# Side-chain replacements in a minibinder against a beta-lactamase hydrolase-like protein

The target was a beta-lactamase hydrolase-like protein from Rhodobacterales, possibly a single domain of it. Its site spanned helices and loops bearing charged, polar and nonpolar side chains.

Target sequence: MDIRYITEDYAVSPQIQPADVSELAQQGFTLVICNRPDSEVSGDEASAAIAAACKDAGLDFVRIPVDHSGLTPEMLAAHRSAVETAEGKAFAYCRSGTRSTHIWALGQAGRMPASEIIASGARGGYDLSPLAPTIDALAKAAD

Starting 94-residue minibinder: QDVKDFIIIIIEEVEKAKNLKDLKKRLIFFLPKLEELRPTASKKDQGLVDDIQDILIEAILQLQFHNDDDKEELKKKVSEIKSELKYLYDSYYQ

Computed backbone of the complex, before any changes:
């Protein structure tokens, strides 16, 4: 499977299948976050199927679906809290991994320099440079 | 309605956008239209619908945090969307 590390403890990927979950457990992940709304998927890609595989493999599973309605401060805080409280590494997915990277990045505003946030996204293959003004604005509001 | 024809229609519509707010509205308009095509599309074209929707959703999310009047960002975003859609068209139909 395609595991894209943003930091040492947070990775993202495109849509996963139930069979991929055992590899996440073997790699030291303890949490899977689903950022993809169920309206975008069916069958074995539905969040319930992934959640069942996580339960069988001993991983925690959380849904924080992101659609075109956008990202709220509550979603950013919930996603950050889930990652921060995970016992091991946290893994998040959506259609392409982009939404999972964006919600992480905005959640880090004011906690990491924007340049480090963008570099972390680039490590995973995601260009976060368009988010820089937003990251700066969120960091300033946190002051 | 043919999914490849929808790619061409989306490209034409994003080119007409007056500002980032208008671009966002045009992108959102196509999401339910693509869902209407999915049940009757071939397996290949269902994958293409998914890929088009991903491009549109990612663009819409990036626009959430931009000033509606940023004309340089408008040009950049329109060009990026067109390039991604053209790449999909070529990848599926070349």
């Amino acid at each position: 499977m395609d595991i894209r590390y943003i930091t040492e403890d947070y990775a993202v990927s495109p849509q996963i299948q139930p069979a991929d979950v055992s590899e996440l457990a073997q790699q030291g992940f303890t949490l899977v976050i689903c950022n993809r709304p169920d309206s975008e998927v069916s069958g074995d890609e539905a969040s319930a199927a992934i959640a069942a595989a996580c339960k069988d493999a001993g991983l925690d599973f959380v849904r924080i679906p992101v659609d075109h309605s956008g990202l709220t401060p509550e979603m950013l805080a919930a996603h950050r809290s889930a990652v921060e409280t995970a016992e091991g590494k946290a893994f998040a997915y959506c259609r392409s991994g982009t939404r999972s990277t964006h919600i992480w990045a905005l959640g880090q505003a004011g906690r990491m320099p924007a340049s480090e946030i963008i570099a972390s996204g680039a490590r995973g293959g995601y260009d976060l440079s368009p988010l820089a003004p937003t990251i700066d604005a969120l960091a300033k509001a946190a002051d | 309605q043919d999914v490849k024809d929808f790619i061409i229609i989306i490209i034409e519509e994003v080119e007409k956008a007056k500002n980032l707010k208008d671009l966002k509205k045009r992108l959102i308009f196509f999401l339910p239209k693509l869902e209407e095509l999915r049940p009757t599309a071939s397996k290949k074209d269902q994958g293409l619908v998914d890929d088009i929707q991903d491009i549109l959703i990612e663009a819409i999310l990036q626009l959430q945090f931009h000033n509606d009047d940023d004309k340089e960002e408008l040009k950049k975003k329109v060009s990026e969307i067109k390039s991604e859609l053209k790449y999909l068209y070529d990848s599926y139909y070349q």

All structures and binding effects described here were computed, not measured. Each candidate carried replacements in the binder and was compared with the parent sequence, the best design up to that point.

## Asp50 to Glu and His66 to Leu

Computed binding rose sharply, and this candidate became the parent sequence. Glu50, longer than Asp, added a salt bridge to its packing against target Arg95. In a binder loop, His66 had only grazed target Pro130, whereas Leu66 packed on target Pro133 and Thr134. Better charge pairing and nonpolar contact may both have contributed.

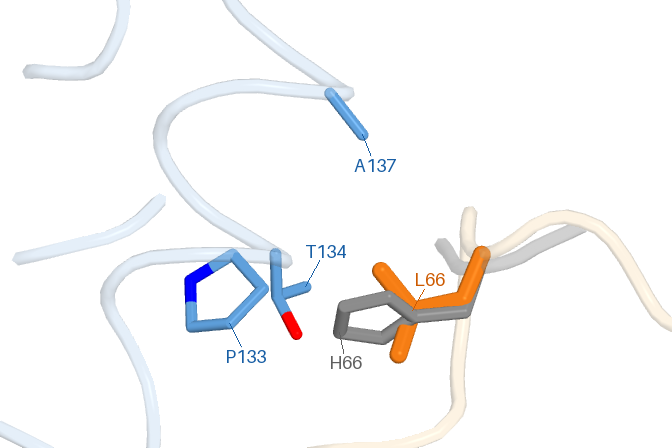
His66 to Leu near target Pro133, Thr134 and Ala137, with the old binder overlaid on the new pose (old side chain gray, new orange, target blue). Here and below, any dashes link polar atoms that lie close in one sampled model; the discussion ignores those that don't recur across predictions.

## Gln64 to Met and Leu66 to Val

The calculation strongly disfavored this pair and could not place the binder reliably. Gln64 had hydrogen-bonded to the backbone of target Leu71, which Met is poorly equipped to do. The shorter Val may also have fallen short of target Pro133 and Thr134.

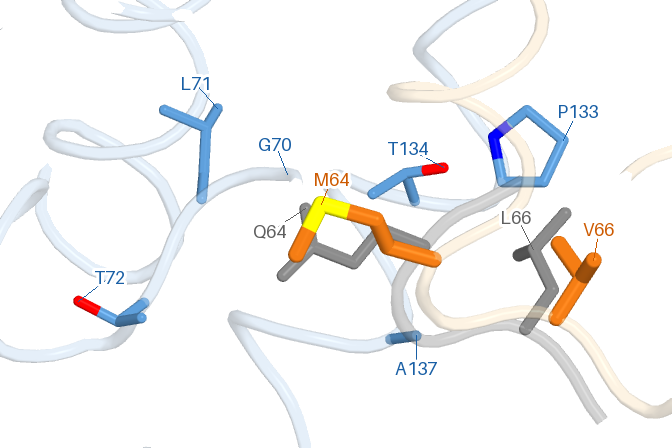
Gln64 to Met and Leu66 to Val, with target Gly70, Leu71, Pro133 and Thr134.

## Pro32 to Asp and Leu63 to Ile

By the model, this candidate was far more likely to bind, and both replacements were kept. Neither original residue had steady target contact, and Asp32 and Ile63 only brushed target His68 and Thr134, respectively. Removing proline from helix 2 may have improved the binder's seating, since its Ile57 and Leu61 gained packing on target Arg99.

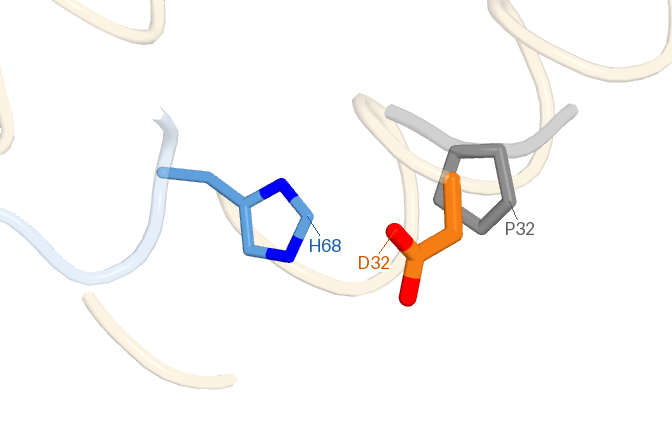
Pro32 to Asp beside target His68.

## Ala41 to Met and Ile52 to Val

Computed binding was essentially unchanged, and the parent sequence stayed. Neither position, one in a loop and one in helix 3, held steady contact with the target before or after.

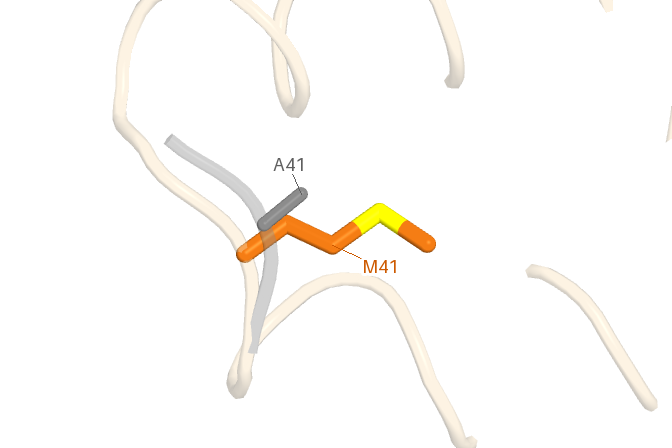
Ala41 to Met, with no target residue close enough to be drawn.

## Ile28 to Phe and Asp51 to Arg

Computed binding went down. Phe28 kept the packing on target His68 and extended it to Ser69. However, Arg51 gave up the salt bridge between Asp51 and target Arg95 and put a positive charge near it, a plausible cause of the decline.

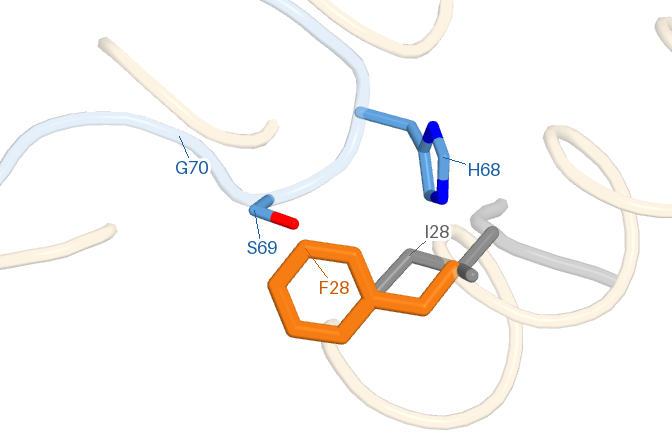
Ile28 to Phe near target His68, Ser69 and Gly70.

## Arg38 to Gln and Ile57 to Phe

The calculation disfavored these replacements. Gln38 lost the faint contact of Arg38 with target Ser39 and Glu40. Phe57 spread from target Arg99 onto Asp67 and His68, but binder Asp51 lost its salt bridge and Gln62 its hydrogen bond to target His102. The ring may have displaced helix 3.

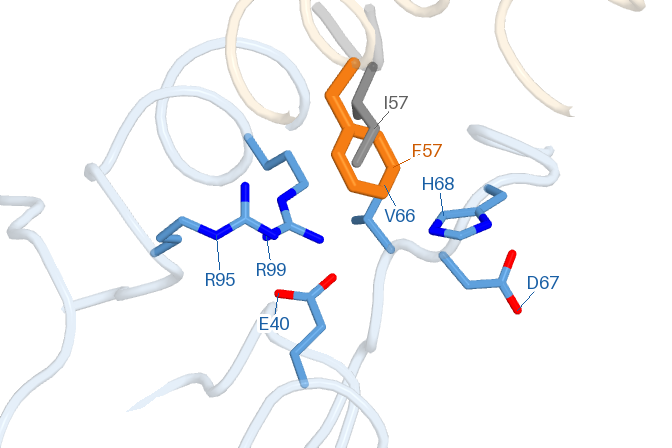
Ile57 to Phe among target Asp67, His68, Arg95 and Arg99.

## Phe65 to Ile and Glu80 to Leu

The model judged this candidate less likely to bind. Phe65 had reached from its loop to target Leu71, Leu106, Thr134 and Leu138. The smaller Ile gained Ala137 but lost Leu71 and Leu106, apparently underfilling this nonpolar patch. Leu80 packed on target Pro130, which Glu80 had only skimmed.

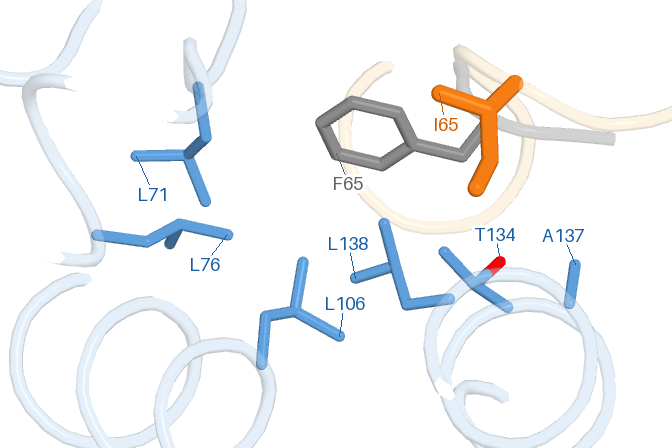
Phe65 to Ile amid target Leu71, Leu106, Ala137 and Leu138.

## Ile57 to Leu and Lys77 to Leu

Computed binding fell steeply. Leu57 kept target Arg99 and added His68, while Leu77 lost a marginal contact with target Pro130. Binder Leu61, Gln62 and Leu66 also lost contacts, suggesting that the interface was sensitive to shape at position 57, though the size of the drop was unexplained.

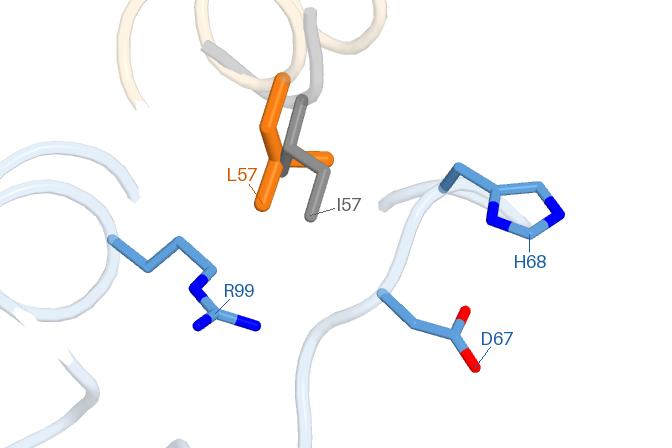
Ile57 to Leu with target Asp67, His68 and Arg99.

## Leu31 to Ala and Gly47 to Glu

The calculation favored this candidate, which became the parent sequence. Ala31 still packed on target His68, and neighboring binder residues Asp32 and Glu35 gained hydrogen bonds to target His68 and Ser39. Glu47, like Gly, scarcely reached target Arg95, but may have stabilized helix 3 or complemented the nearby positive charge.

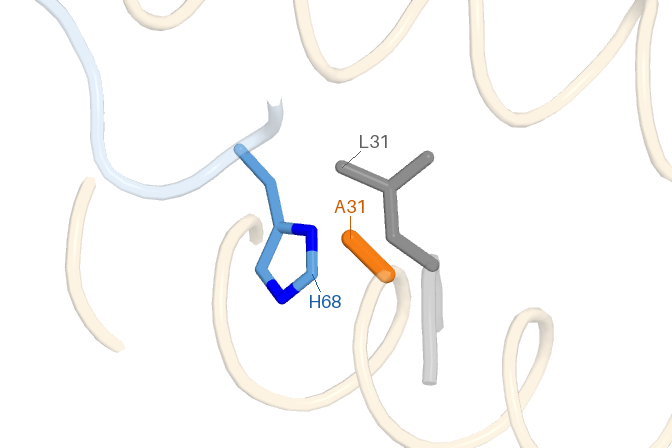
Leu31 to Ala against target His68.

## Lys71 to Gln and Glu80 to His

Computed binding held about level, and neither replacement was kept. Both lay in helix 4, where position 71 had no steady target contact and His80 merely lost a glancing one with target Pro130.

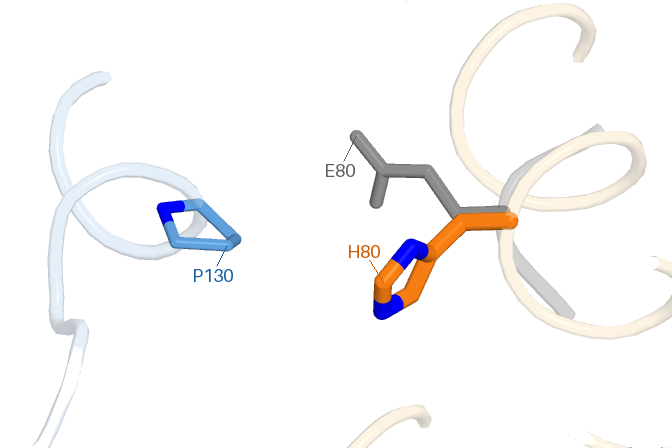
Glu80 to His near target Pro130.

## Ala31 to Gln and Phe65 to Ile

By the model, binding became less likely. Gln31 packed on target His68, as Ala had. Ile65 again traded target Leu71 for Ala137, and here also lost Leu76. The repeated decline suggested that this patch needed the reach of Phe, although neither candidate isolated it.

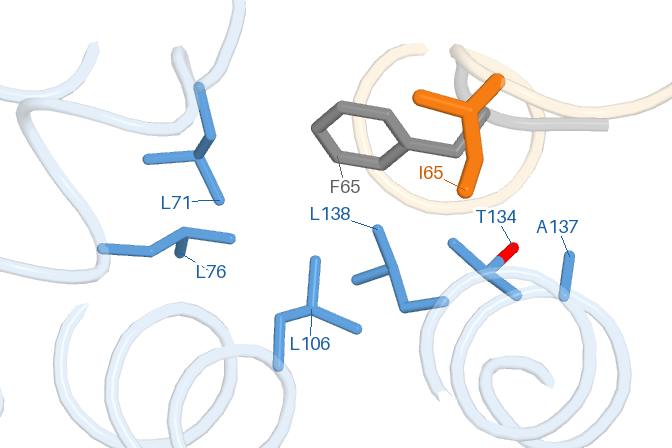
Phe65 to Ile with target Leu71, Leu76, Ala137 and Leu138.

## Thr40 to Val and Glu80 to His

The calculation showed no clear preference, so the parent sequence stood. Position 40, in binder helix 2, made no steady target contact as Thr or Val. His80 again lost the light contact with target Pro130, which appeared dispensable.

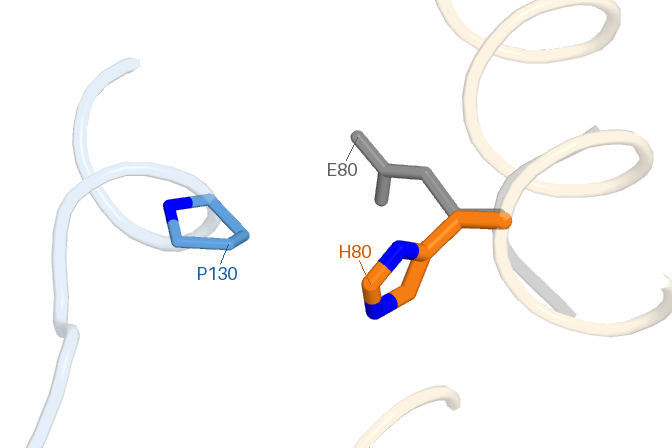
Glu80 to His, with target Pro130 drawn.

## Gln53 to Arg and Glu84 to Lys

Computed binding stayed about the same, and the pair was not adopted. Arg53 formed a salt bridge with target Glu40 where Gln had made no steady contact. Binder Glu50, however, lost its bridge to target Arg95 and lay near the like-charged Glu40, possibly cancelling the gain. Position 84 remained off the interface.

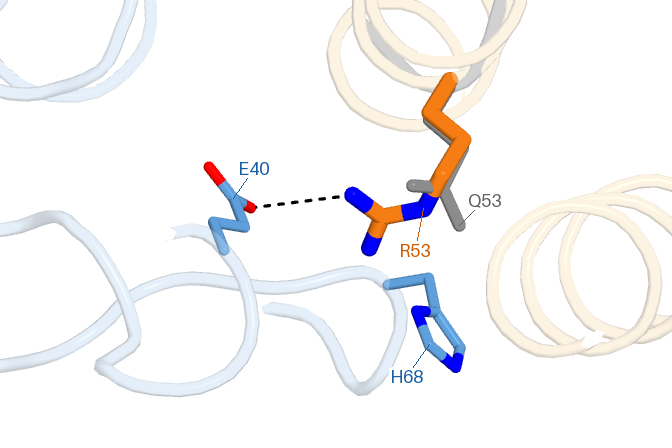
Gln53 to Arg near target Glu40 and His68.

## Ala31 to Ser and Gln62 to Leu

This pair lowered computed binding. Ser31 added a hydrogen bond to target His68, although binder Glu35 lost its bond to target Ser39. Leu62 preserved the packing on target Pro130 and Leu131 but could not hydrogen-bond to His102 as Gln had, which may have been the greater cost.

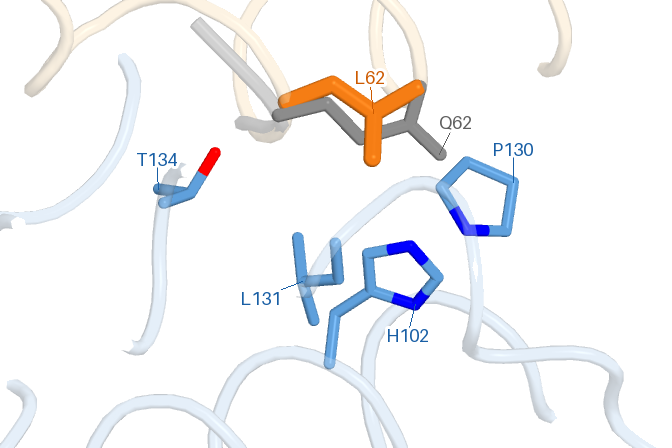
Gln62 to Leu with target His102, Pro130, Leu131 and Thr134.

## Asp54 to Lys and Ile57 to Tyr

The model found this candidate much less likely to bind. Lys54 abolished the salt bridges from Asp54 to target Arg95 and Arg99 and was probably repelled by them. Tyr57 kept target Arg99, packed on Val66 and hydrogen-bonded to His102, but left Asp67 and His68.

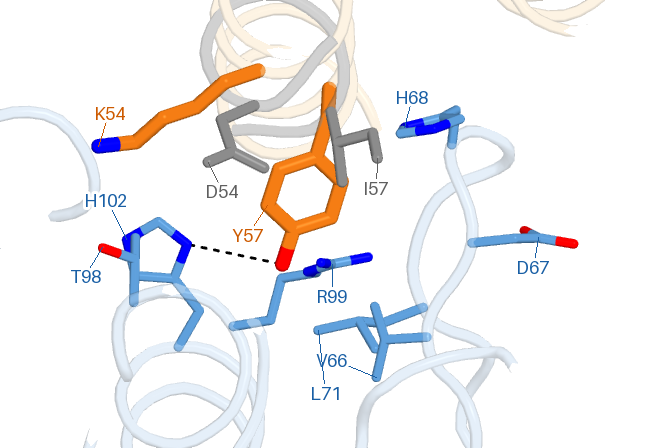
Asp54 to Lys and Ile57 to Tyr, with target Val66, His68, Thr98, Arg99 and His102.

## Asp32 to Leu and Gln62 to Tyr

Computed binding declined. Leu32 exchanged a hydrogen bond to target His68 for packing. Tyr62, like Leu62, retained target Pro130 and Leu131 but lost the bond to His102, again suggesting that packing could not substitute for this polar contact.

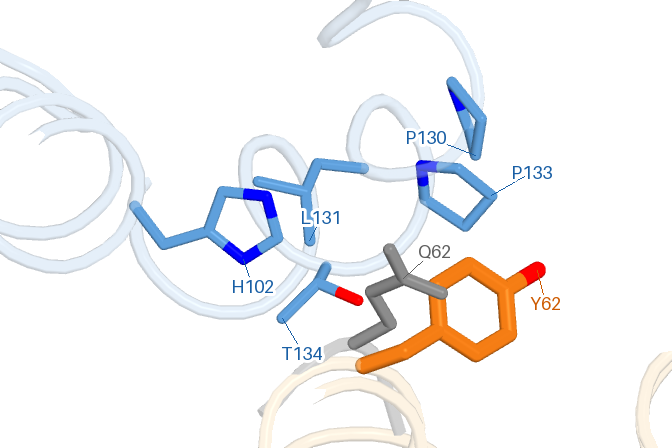
Gln62 to Tyr with target His102, Pro130, Leu131 and Thr134.

## The final design and the target's preferences

The best design carried Leu31 to Ala, Pro32 to Asp, Gly47 to Glu, Asp50 to Glu, Leu63 to Ile and His66 to Leu. It was predicted to bind far better than the start, with a confidently modelled interface.

Final sequence: QDVKDFIIIIIEEVEKAKNLKDLKKRLIFFADKLEELRPTASKKDQELVEDIQDILIEAILQIQFLNDDDKEELKKKVSEIKSELKYLYDSYYQ

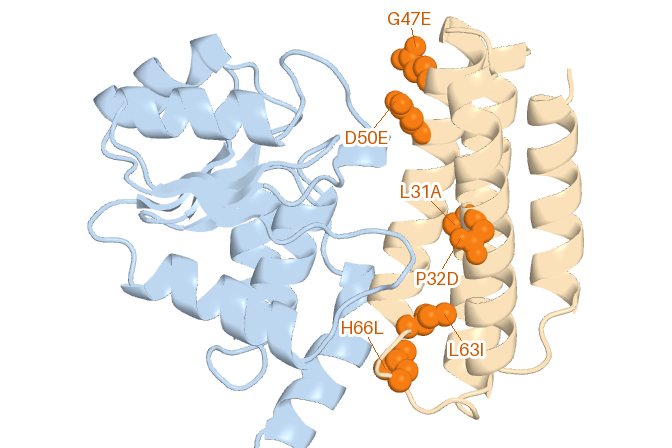
The final complex, with the target pale blue, the binder pale orange and side chains differing from the start as orange spheres.

Because replacements came in pairs, single-position preferences remained inferences. The predictions favored acidic binder residues at 50, 51 and 54, facing target Arg95 and Arg99. They favored Ile57 against target Asp67, His68 and Arg99, with Ala31 and a hydrogen-bonding Asp32 also meeting His68. Binder Ile60 and Leu61, never varied, supplied further nonpolar packing.

Toward the end of helix 3 and beyond, the predictions favored Gln62 bonding to target His102 and Gln64 bonding to the backbone of target Leu71. They also favored the large Phe65 on the target's leucine-rich patch and Leu66 on target Pro133 and Thr134.

The calculation disfavored candidates with positive charge at 51 or 54, Leu or aromatic residues at 57, loss of either glutamine's hydrogen bond, or smaller side chains at 65 or 66. Pairs confined to the interface's margins or beyond made little predicted difference.